Researcher: The target is bacterial large ribosomal subunit protein uL29: MKAAKLRDLSEDELRQRARELTEEVFNLRFQLSMGVAKNPSRVGQARRDLARVNTVLRERAVDARGAASATSGAAGLGSKRTSG
The starting design is a 94-residue minibinder: GKAQMKFMKIVEKNFKLAIKLIKDFFNASLRDDPDWIFDFLNDTFAIFMRVFKKYVKQFLKANPGADPKKFDKMFARFEKDFDKLMKKFRKVFQ

Structure prediction before any mutation:
Amino acid sequence: MKAAKLRDLSEDELRQRARELTEEVFNLRFQLSMGVAKNPSRVGQARRDLARVNTVLRERAVDARGAASATSGAAGLGSKRTSG
Amino acid sequence: GKAQMKFMKIVEKNFKLAIKLIKDFFNASLRDDPDWIFDFLNDTFAIFMRVFKKYVKQFLKANPGADPKKFDKMFARFEKDFDKLMKKFRKVFQ
């Protein structure tokens, strides 16, 4: 999926996509090391897709930091998981 | 046993690759909001640990004589190594 289309997704959708791709990359590499990989070429593809998702998430984190700047940086996106 | 030792080497090799991915993520995201980066790296490591535990569970089911404590010890070391790496990364931001 192209990076431009990823920018249409919500932050939650992007985070979910990143988790799925991370798990897929790691599963595929583990299968490859065990000699049971069915789709070795998918590792590179999934890694590139993950990099694109991470790029969009990084852009959103920068934008959200600007929106949250009135409370200083400690209250950014990372704080919302635990409220602190 | 010999089967357990071979499988543990495979897990160790994949842990080294997991750490490389975490370093690549961190390096690609330098100068981003630190809270976002460390939340993302922690989530990523949790995913890696879930995958490791899935394959260890499958191995233990297929090999009832294998010693699960050796895997517990290995995972504890993995978590310590990750924590040390995160402390090193935090120094980059301060």
Where do they meet?

Modeller: Binder helices 1 and 2 lie against the target's helices, covering its Phe26, Phe30 and Met34, with polar contacts to its Glu23, Asn27, Gln31 and Ser33. The binder's connecting loop and nearby Trp36 reach target Leu57, Arg58 and Ala61. All structures and effects here are a model's predictions, plausible but untested. Each step edits the best design so far, called the template.

Researcher: Assess whether Arg50→His damages binding to the target.

Modeller: It doesn't; predicted binding is stable, and the template stays. Arginine on helix 2 forms a salt bridge with target Glu23, which histidine hardly reaches, so that bridge seems dispensable.

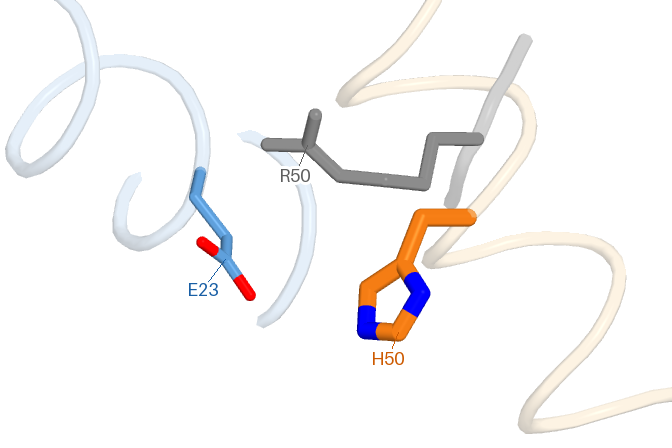
Arg50→His beside target Glu23, with the old side chain gray, the new one orange and target residues blue. In every panel, a dashed line is a polar contact in that particular model; the discussion ignores those that don't recur across predictions.

Researcher: Does the Asp32→Ala variant outperform the template at binding?

Modeller: Yes, by a wide predicted margin, and it becomes the template. This loop position gives up a salt bridge with target Arg58, but alanine rests against target Ala61 and its backbone hydrogen-bonds to Arg65. Binder Asp39, Phe40 and Asp43 also pick up target Arg15. A small side chain may let the loop and helix 2 settle better.

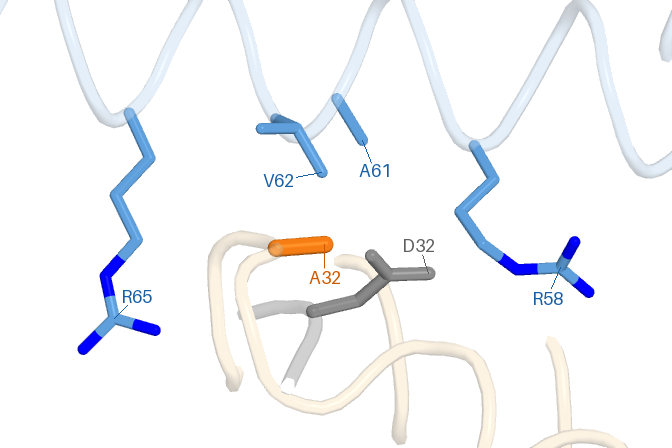
Asp32→Ala with target Arg58, Ala61, Val62 and Arg65.

Researcher: Does Leu21→Ser/Phe25→Trp/Asp33→Gln/Trp36→Glu leave affinity intact?

Modeller: No, predicted affinity drops sharply. Trp36 on helix 2 covers target Leu57, Arg58 and Ala61; glutamate instead pairs with target Arg15 and sits near the like-charged Glu11. The binder's earlier Arg15 contacts vanish, and its position 25 loosens from target Asn54. Losing the Trp36 ring plausibly hurts, though no edit is isolated.

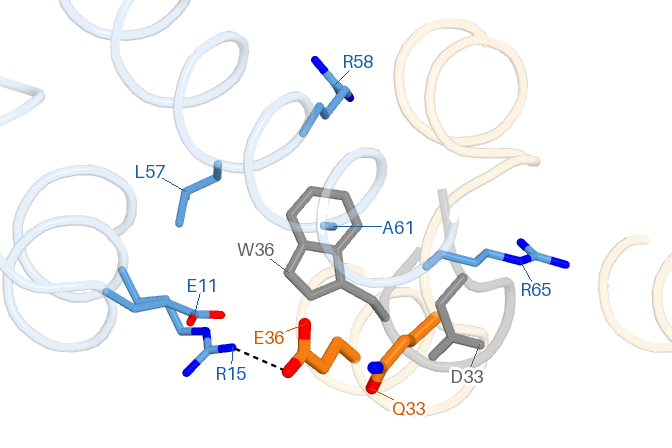
Trp36→Glu and Asp33→Gln with target Glu11, Arg15, Leu57, Arg58, Ala61 and Arg65.

Researcher: Briefly: Ala18→Leu/Leu30→Asn/Asp33→Trp/Pro34→Asn and binding?

Modeller: Greatly impairs it, in the model. Leucine keeps alanine's contact with target Phe26, while the other new residues, in and beside the loop, only graze the target. Helix 2 gains some packing, but binder Val11 leaves target Phe30, and binder Phe40 and Asp43 leave target Arg15. Removing the rigid proline could reshape the loop, though the contacts single out no cause.

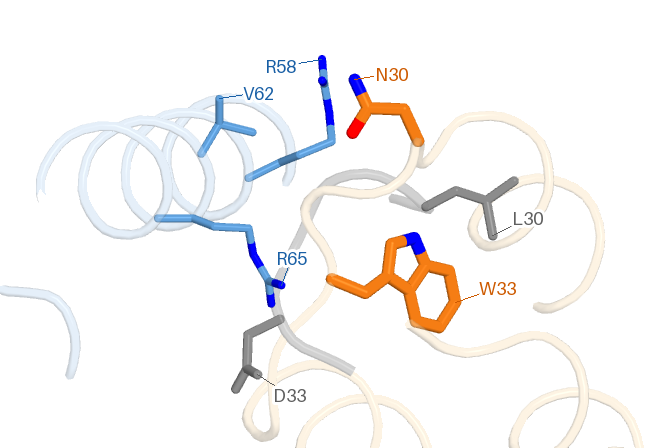
Asp33→Trp and Leu30→Asn with target Arg58, Val62 and Arg65.

Researcher: Evaluate the effect of Lys54→Gly on affinity.

Modeller: No discernible effect is predicted, so lysine stays. Helix 2 loses a hydrogen bond to target Asn27, while binder Leu17 and Leu21 gain contact with target Phe26. Either the bond matters little or the packing compensates.

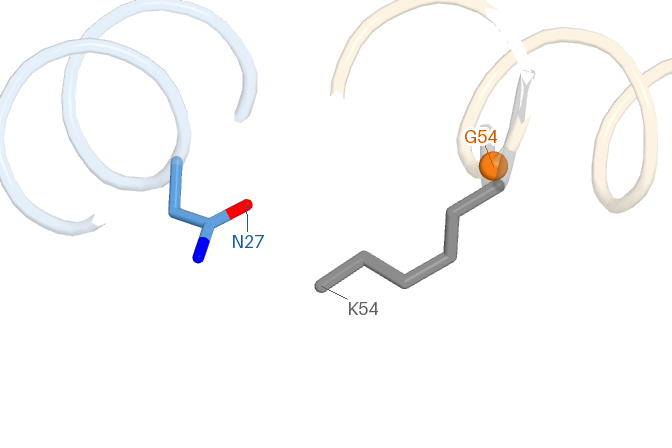
Lys54→Gly with target Asn27.

Researcher: Assess whether Leu21→Trp/Ala32→Gln/Asp33→Leu/Ile47→Gln damages binding.

Modeller: It does; modelled binding suffers badly. Tryptophan finds new packing on target Thr22, Val25, Phe26 and Leu50. However, binder Gln32 loses alanine's hold on target Ala61 and Arg65, and binder Gln47 merely brushes target Arg19, Thr22 and Glu23, where isoleucine fits closely. Those losses probably outweigh the gain.

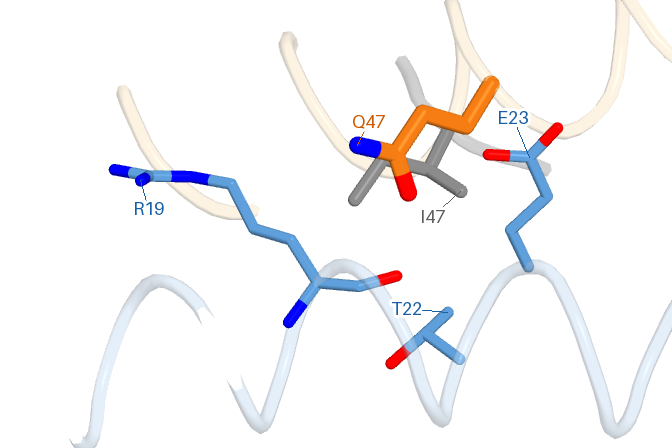
Ile47→Gln with target Arg19, Thr22 and Glu23.

Researcher: Does Ser29→Asn outperform the template?

Modeller: No, it is predicted to underperform. Both residues lie against target Arg58 from the loop, but only serine hydrogen-bonds to it, suggesting that the short hydroxyl has the geometry this spot needs. Binder Phe40 also slips off target Arg15.

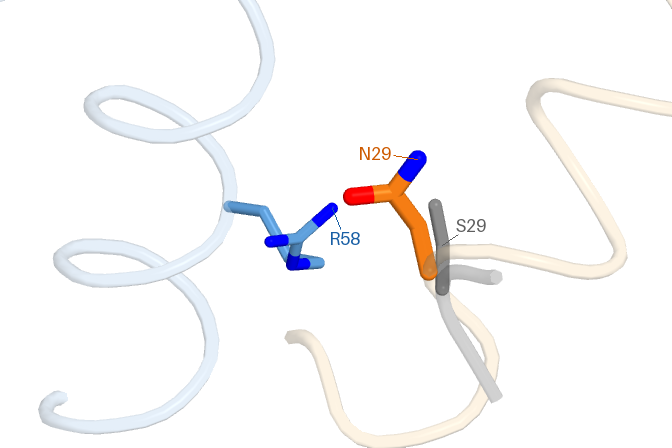
Ser29→Asn with target Arg58.

Researcher: Does Ala32→Tyr leave affinity intact?

Modeller: No, computed affinity falls steeply. The loop loses both its packing against target Ala61 and the backbone hydrogen bond from this position to target Arg65. With aspartate also inferior to alanine, and glutamine part of a losing set, I infer that there is little room here.

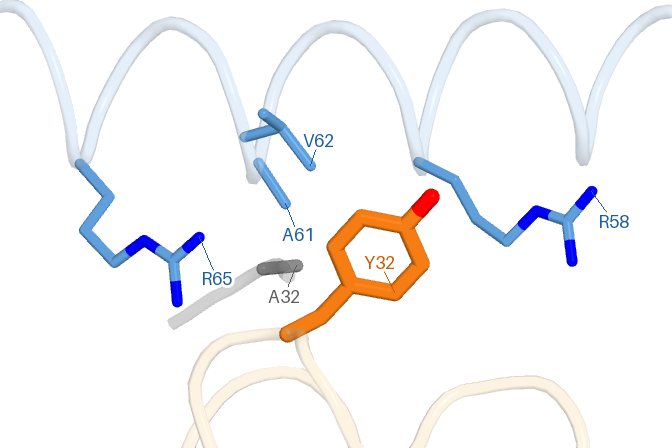
Ala32→Tyr with target Arg58, Ala61, Val62 and Arg65.

Researcher: Briefly: Phe7→Tyr/Asn14→Leu/Arg31→Asn/Phe48→His and binding?

Modeller: No predicted effect, and the template stands. On helix 1, position 14 trades a hydrogen bond to target Ser33 for packing against Phe26, Arg29 and Phe30, while position 7 shifts from target Phe30 to Met34. Binder Asn31 loosens from target Val62, and binder His48 keeps a ring against target Phe26. Some neighbouring packing disappears, so gains and losses may cancel.

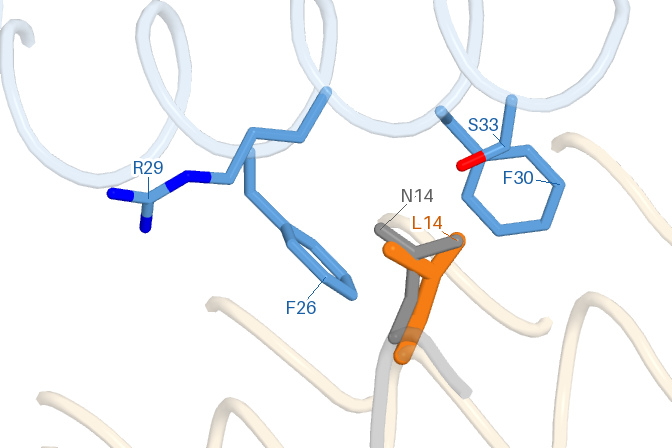
Asn14→Leu with target Phe26, Arg29, Phe30 and Ser33.

Researcher: Evaluate the effect of Ala28→Gln/Ile47→Lys/Phe48→Val/Phe52→Ile on affinity.

Modeller: Predicted affinity decreases, even though glutamine adds a hydrogen bond to target Arg58 and lysine a salt bridge to target Glu23. Valine and isoleucine still touch target Phe26 and Phe30 respectively, but binder Phe7 leaves that patch and contacts with target Arg15 thin out. Losing the ring at binder position 48 may contribute.

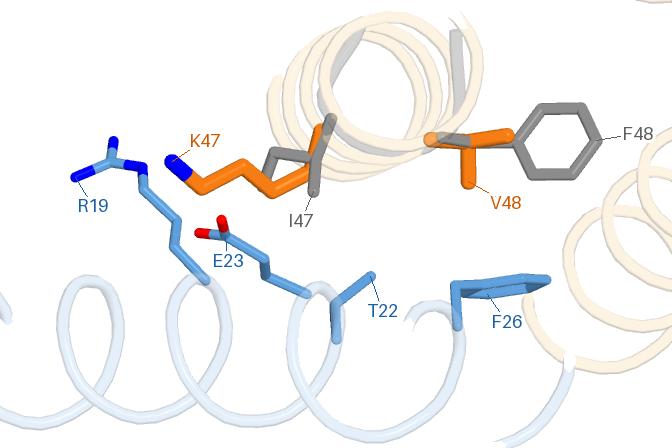
Ile47→Lys and Phe48→Val with target Arg19, Thr22, Glu23 and Phe26.

Researcher: Assess whether Leu17→Trp/Ala28→Trp/Ser29→Trp/Asp43→Tyr damages binding.

Modeller: It does; binding is expected to suffer severely. The tryptophans add packing, but binder position 29 loses its hydrogen bond to target Arg58, and position 43 its salt bridges to target Arg15 and Arg19. Bulk seems a poor substitute for polar partners to these arginines, though the blame can't be apportioned.

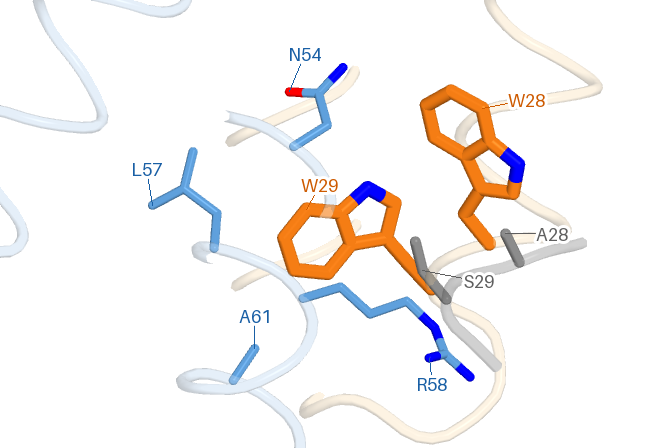
Ser29→Trp and Ala28→Trp with target Asn54, Leu57, Arg58 and Ala61.

Researcher: Does Phe52→Ala outperform the template?

Modeller: Yes, it is predicted to bind better, and it joins Ala32 in the template. Alanine on helix 2 still touches target Phe30. Binder Phe7 leaves that ring and binder Asp39 loses its salt bridge, but the binder's Leu21, Thr44 and Ile47 all close onto target Phe26. Trimming the side chain may let the helices seat more snugly.

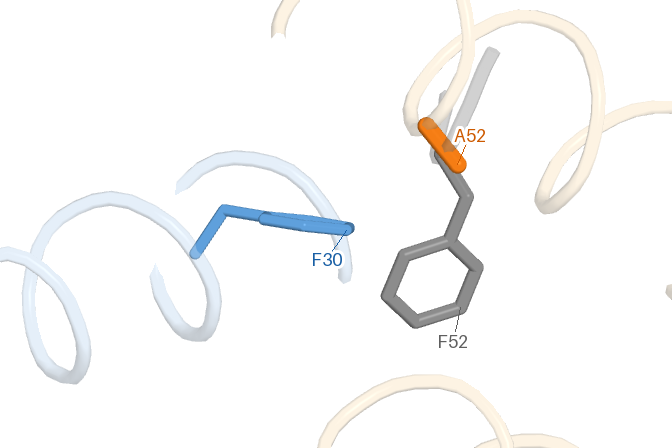
Phe52→Ala with target Phe30.

Researcher: Does Phe48→Ile leave affinity intact?

Modeller: No, modelled affinity drops. From helix 2, phenylalanine spans target Phe26 and Phe30, whereas isoleucine meets Thr22 and Phe26. Helix 1 contacts rearrange too, with binder Asn14 switching its hydrogen bond from target Ser33 to Arg29. A flat ring probably suits this aromatic pair better than a branched chain.

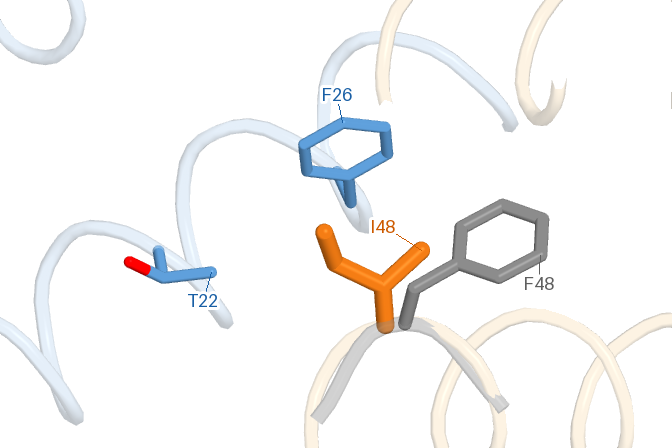
Phe48→Ile with target Thr22 and Phe26, the old binder overlaid on the new pose.

Researcher: Briefly: Tyr55→Arg and binding?

Modeller: No computed effect, so tyrosine stays. Arginine on helix 2 keeps contact with target Phe30 but gives up Met34 and the hydrogen bonds to Asn27 and Gln31. Binder Asp39 regains its salt bridge with target Arg15, which might compensate.

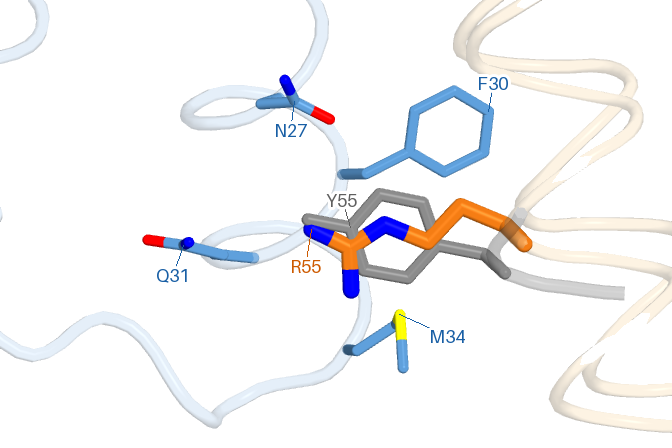
Tyr55→Arg with target Asn27, Phe30, Gln31 and Met34.

Researcher: Evaluate the effect of Phe48→Trp on affinity.

Modeller: Predicted affinity is about the same, and the template is unchanged. Tryptophan spans target Phe26 and Phe30 as phenylalanine does, although binder Leu21 comes off the former. That supports a preference for a ring here, with no reward for a larger one.

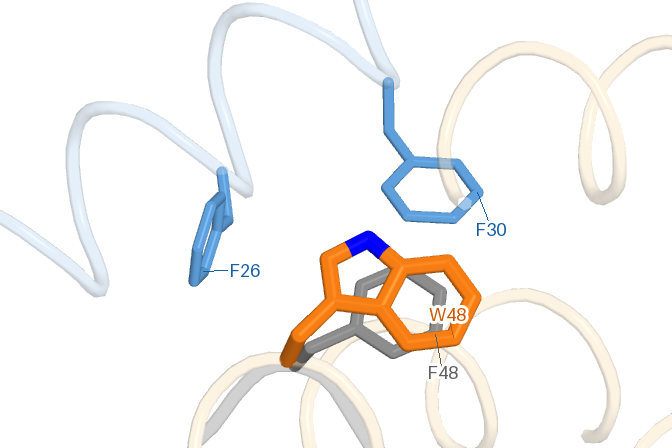
Phe48→Trp with target Phe26 and Phe30.

Researcher: Assess whether Val11→Arg damages binding.

Modeller: It does; predicted binding suffers. This helix 1 position still touches target Phe30, but binder Ile10 loses target Met34, and the backbone of binder Leu30 loses its bond to target Arg65. A long, charged side chain probably disturbs the hydrophobic patch.

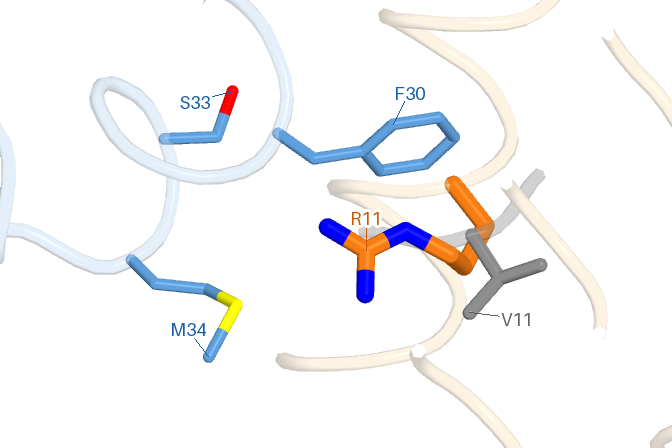
Val11→Arg with target Phe30, Ser33 and Met34.

Researcher: Does Phe7→Met/Leu21→Asp/Ala28→Lys/Phe40→Met outperform the template?

Modeller: Yes, it outperforms in the model, and all four edits enter the template. On helix 1, position 21 exchanges contact with target Phe26 for salt bridges to target Arg29 and Arg47. Binder Lys28 keeps the backbone bond to target Arg58, and binder Asp33 gains a backbone-to-backbone bond with target Ala61. Both methionines touch more lightly than the rings they replace, Met7 at target Met34 and Met40 around target Ala18 and Leu57. The new charge pairing is an attractive explanation, but no variant isolates it.

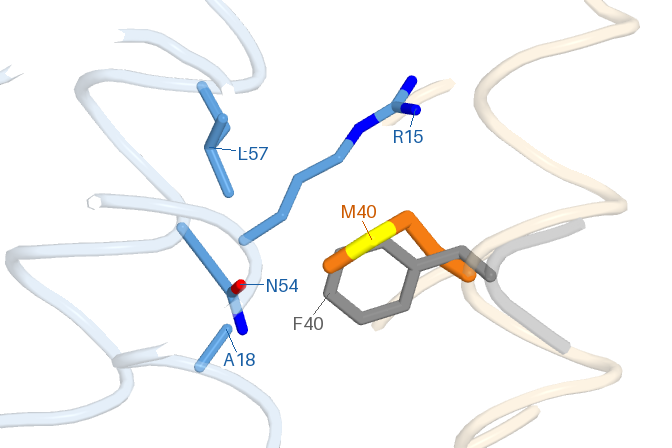
Phe40→Met with target Arg15, Ala18, Asn54 and Leu57.

Researcher: On this template, does Tyr55→Arg leave affinity intact?

Modeller: Yes, predicted affinity is intact, and tyrosine is retained. Arginine again keeps only target Phe30, and binder Lys54 loses its bond to target Asn27. No salt bridge appears in exchange this time, suggesting that tyrosine's hydrogen bonds contribute little.

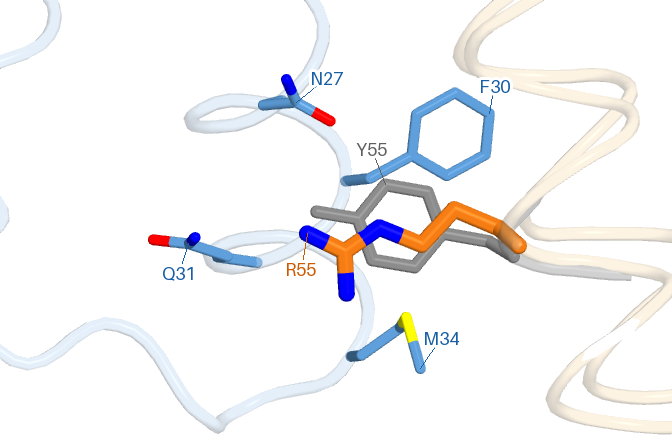
Tyr55→Arg with target Asn27, Phe30, Gln31 and Met34.

Researcher: Which design is best overall?

Modeller: The one carrying Phe7→Met/Leu21→Asp/Ala28→Lys/Asp32→Ala/Phe40→Met/Phe52→Ala. It is predicted to bind far better than the start, with a confidently modelled interface. Its sequence is: GKAQMKMMKIVEKNFKLAIKDIKDFFNKSLRADPDWIFDMLNDTFAIFMRVAKKYVKQFLKANPGADPKKFDKMFARFEKDFDKLMKKFRKVFQ

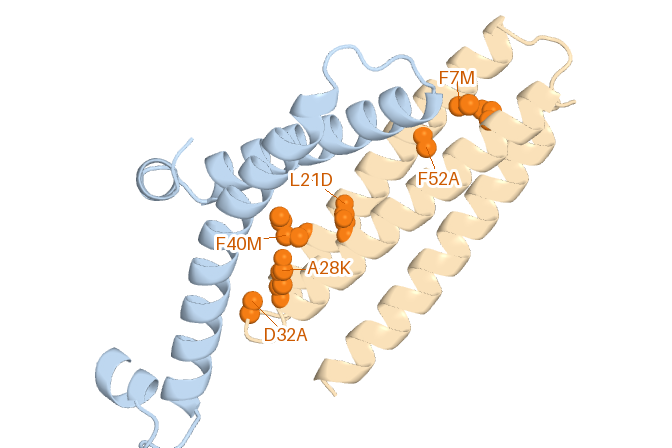
The whole final complex, with the target pale blue, the binder pale orange and side chains that differ from the start as orange spheres.

Researcher: What does this target want from a binder?

Modeller: The predictions favor a close hydrophobic fit around target Phe26 and Phe30. On the binder, that means an aromatic ring at 48, a small residue at 52 and valine rather than arginine at 11, with Ile10, Ile47 and Val51 completing the surface.

Along the target's stretch from Leu57 to Arg65, they favor a binder with alanine at 32, a hydrogen-bonding serine at 29 and probably tryptophan at 36. Acidic binder residues at 21 and 43 appear to suit the target's arginines, though that evidence comes from combined edits. The polar contacts from binder positions 50, 54 and 55 can each go at little predicted cost.

The predictions argue against bulk in the binder's loop, a branched aliphatic residue at 48, and adding large rings at the expense of existing bonds to the target's arginines.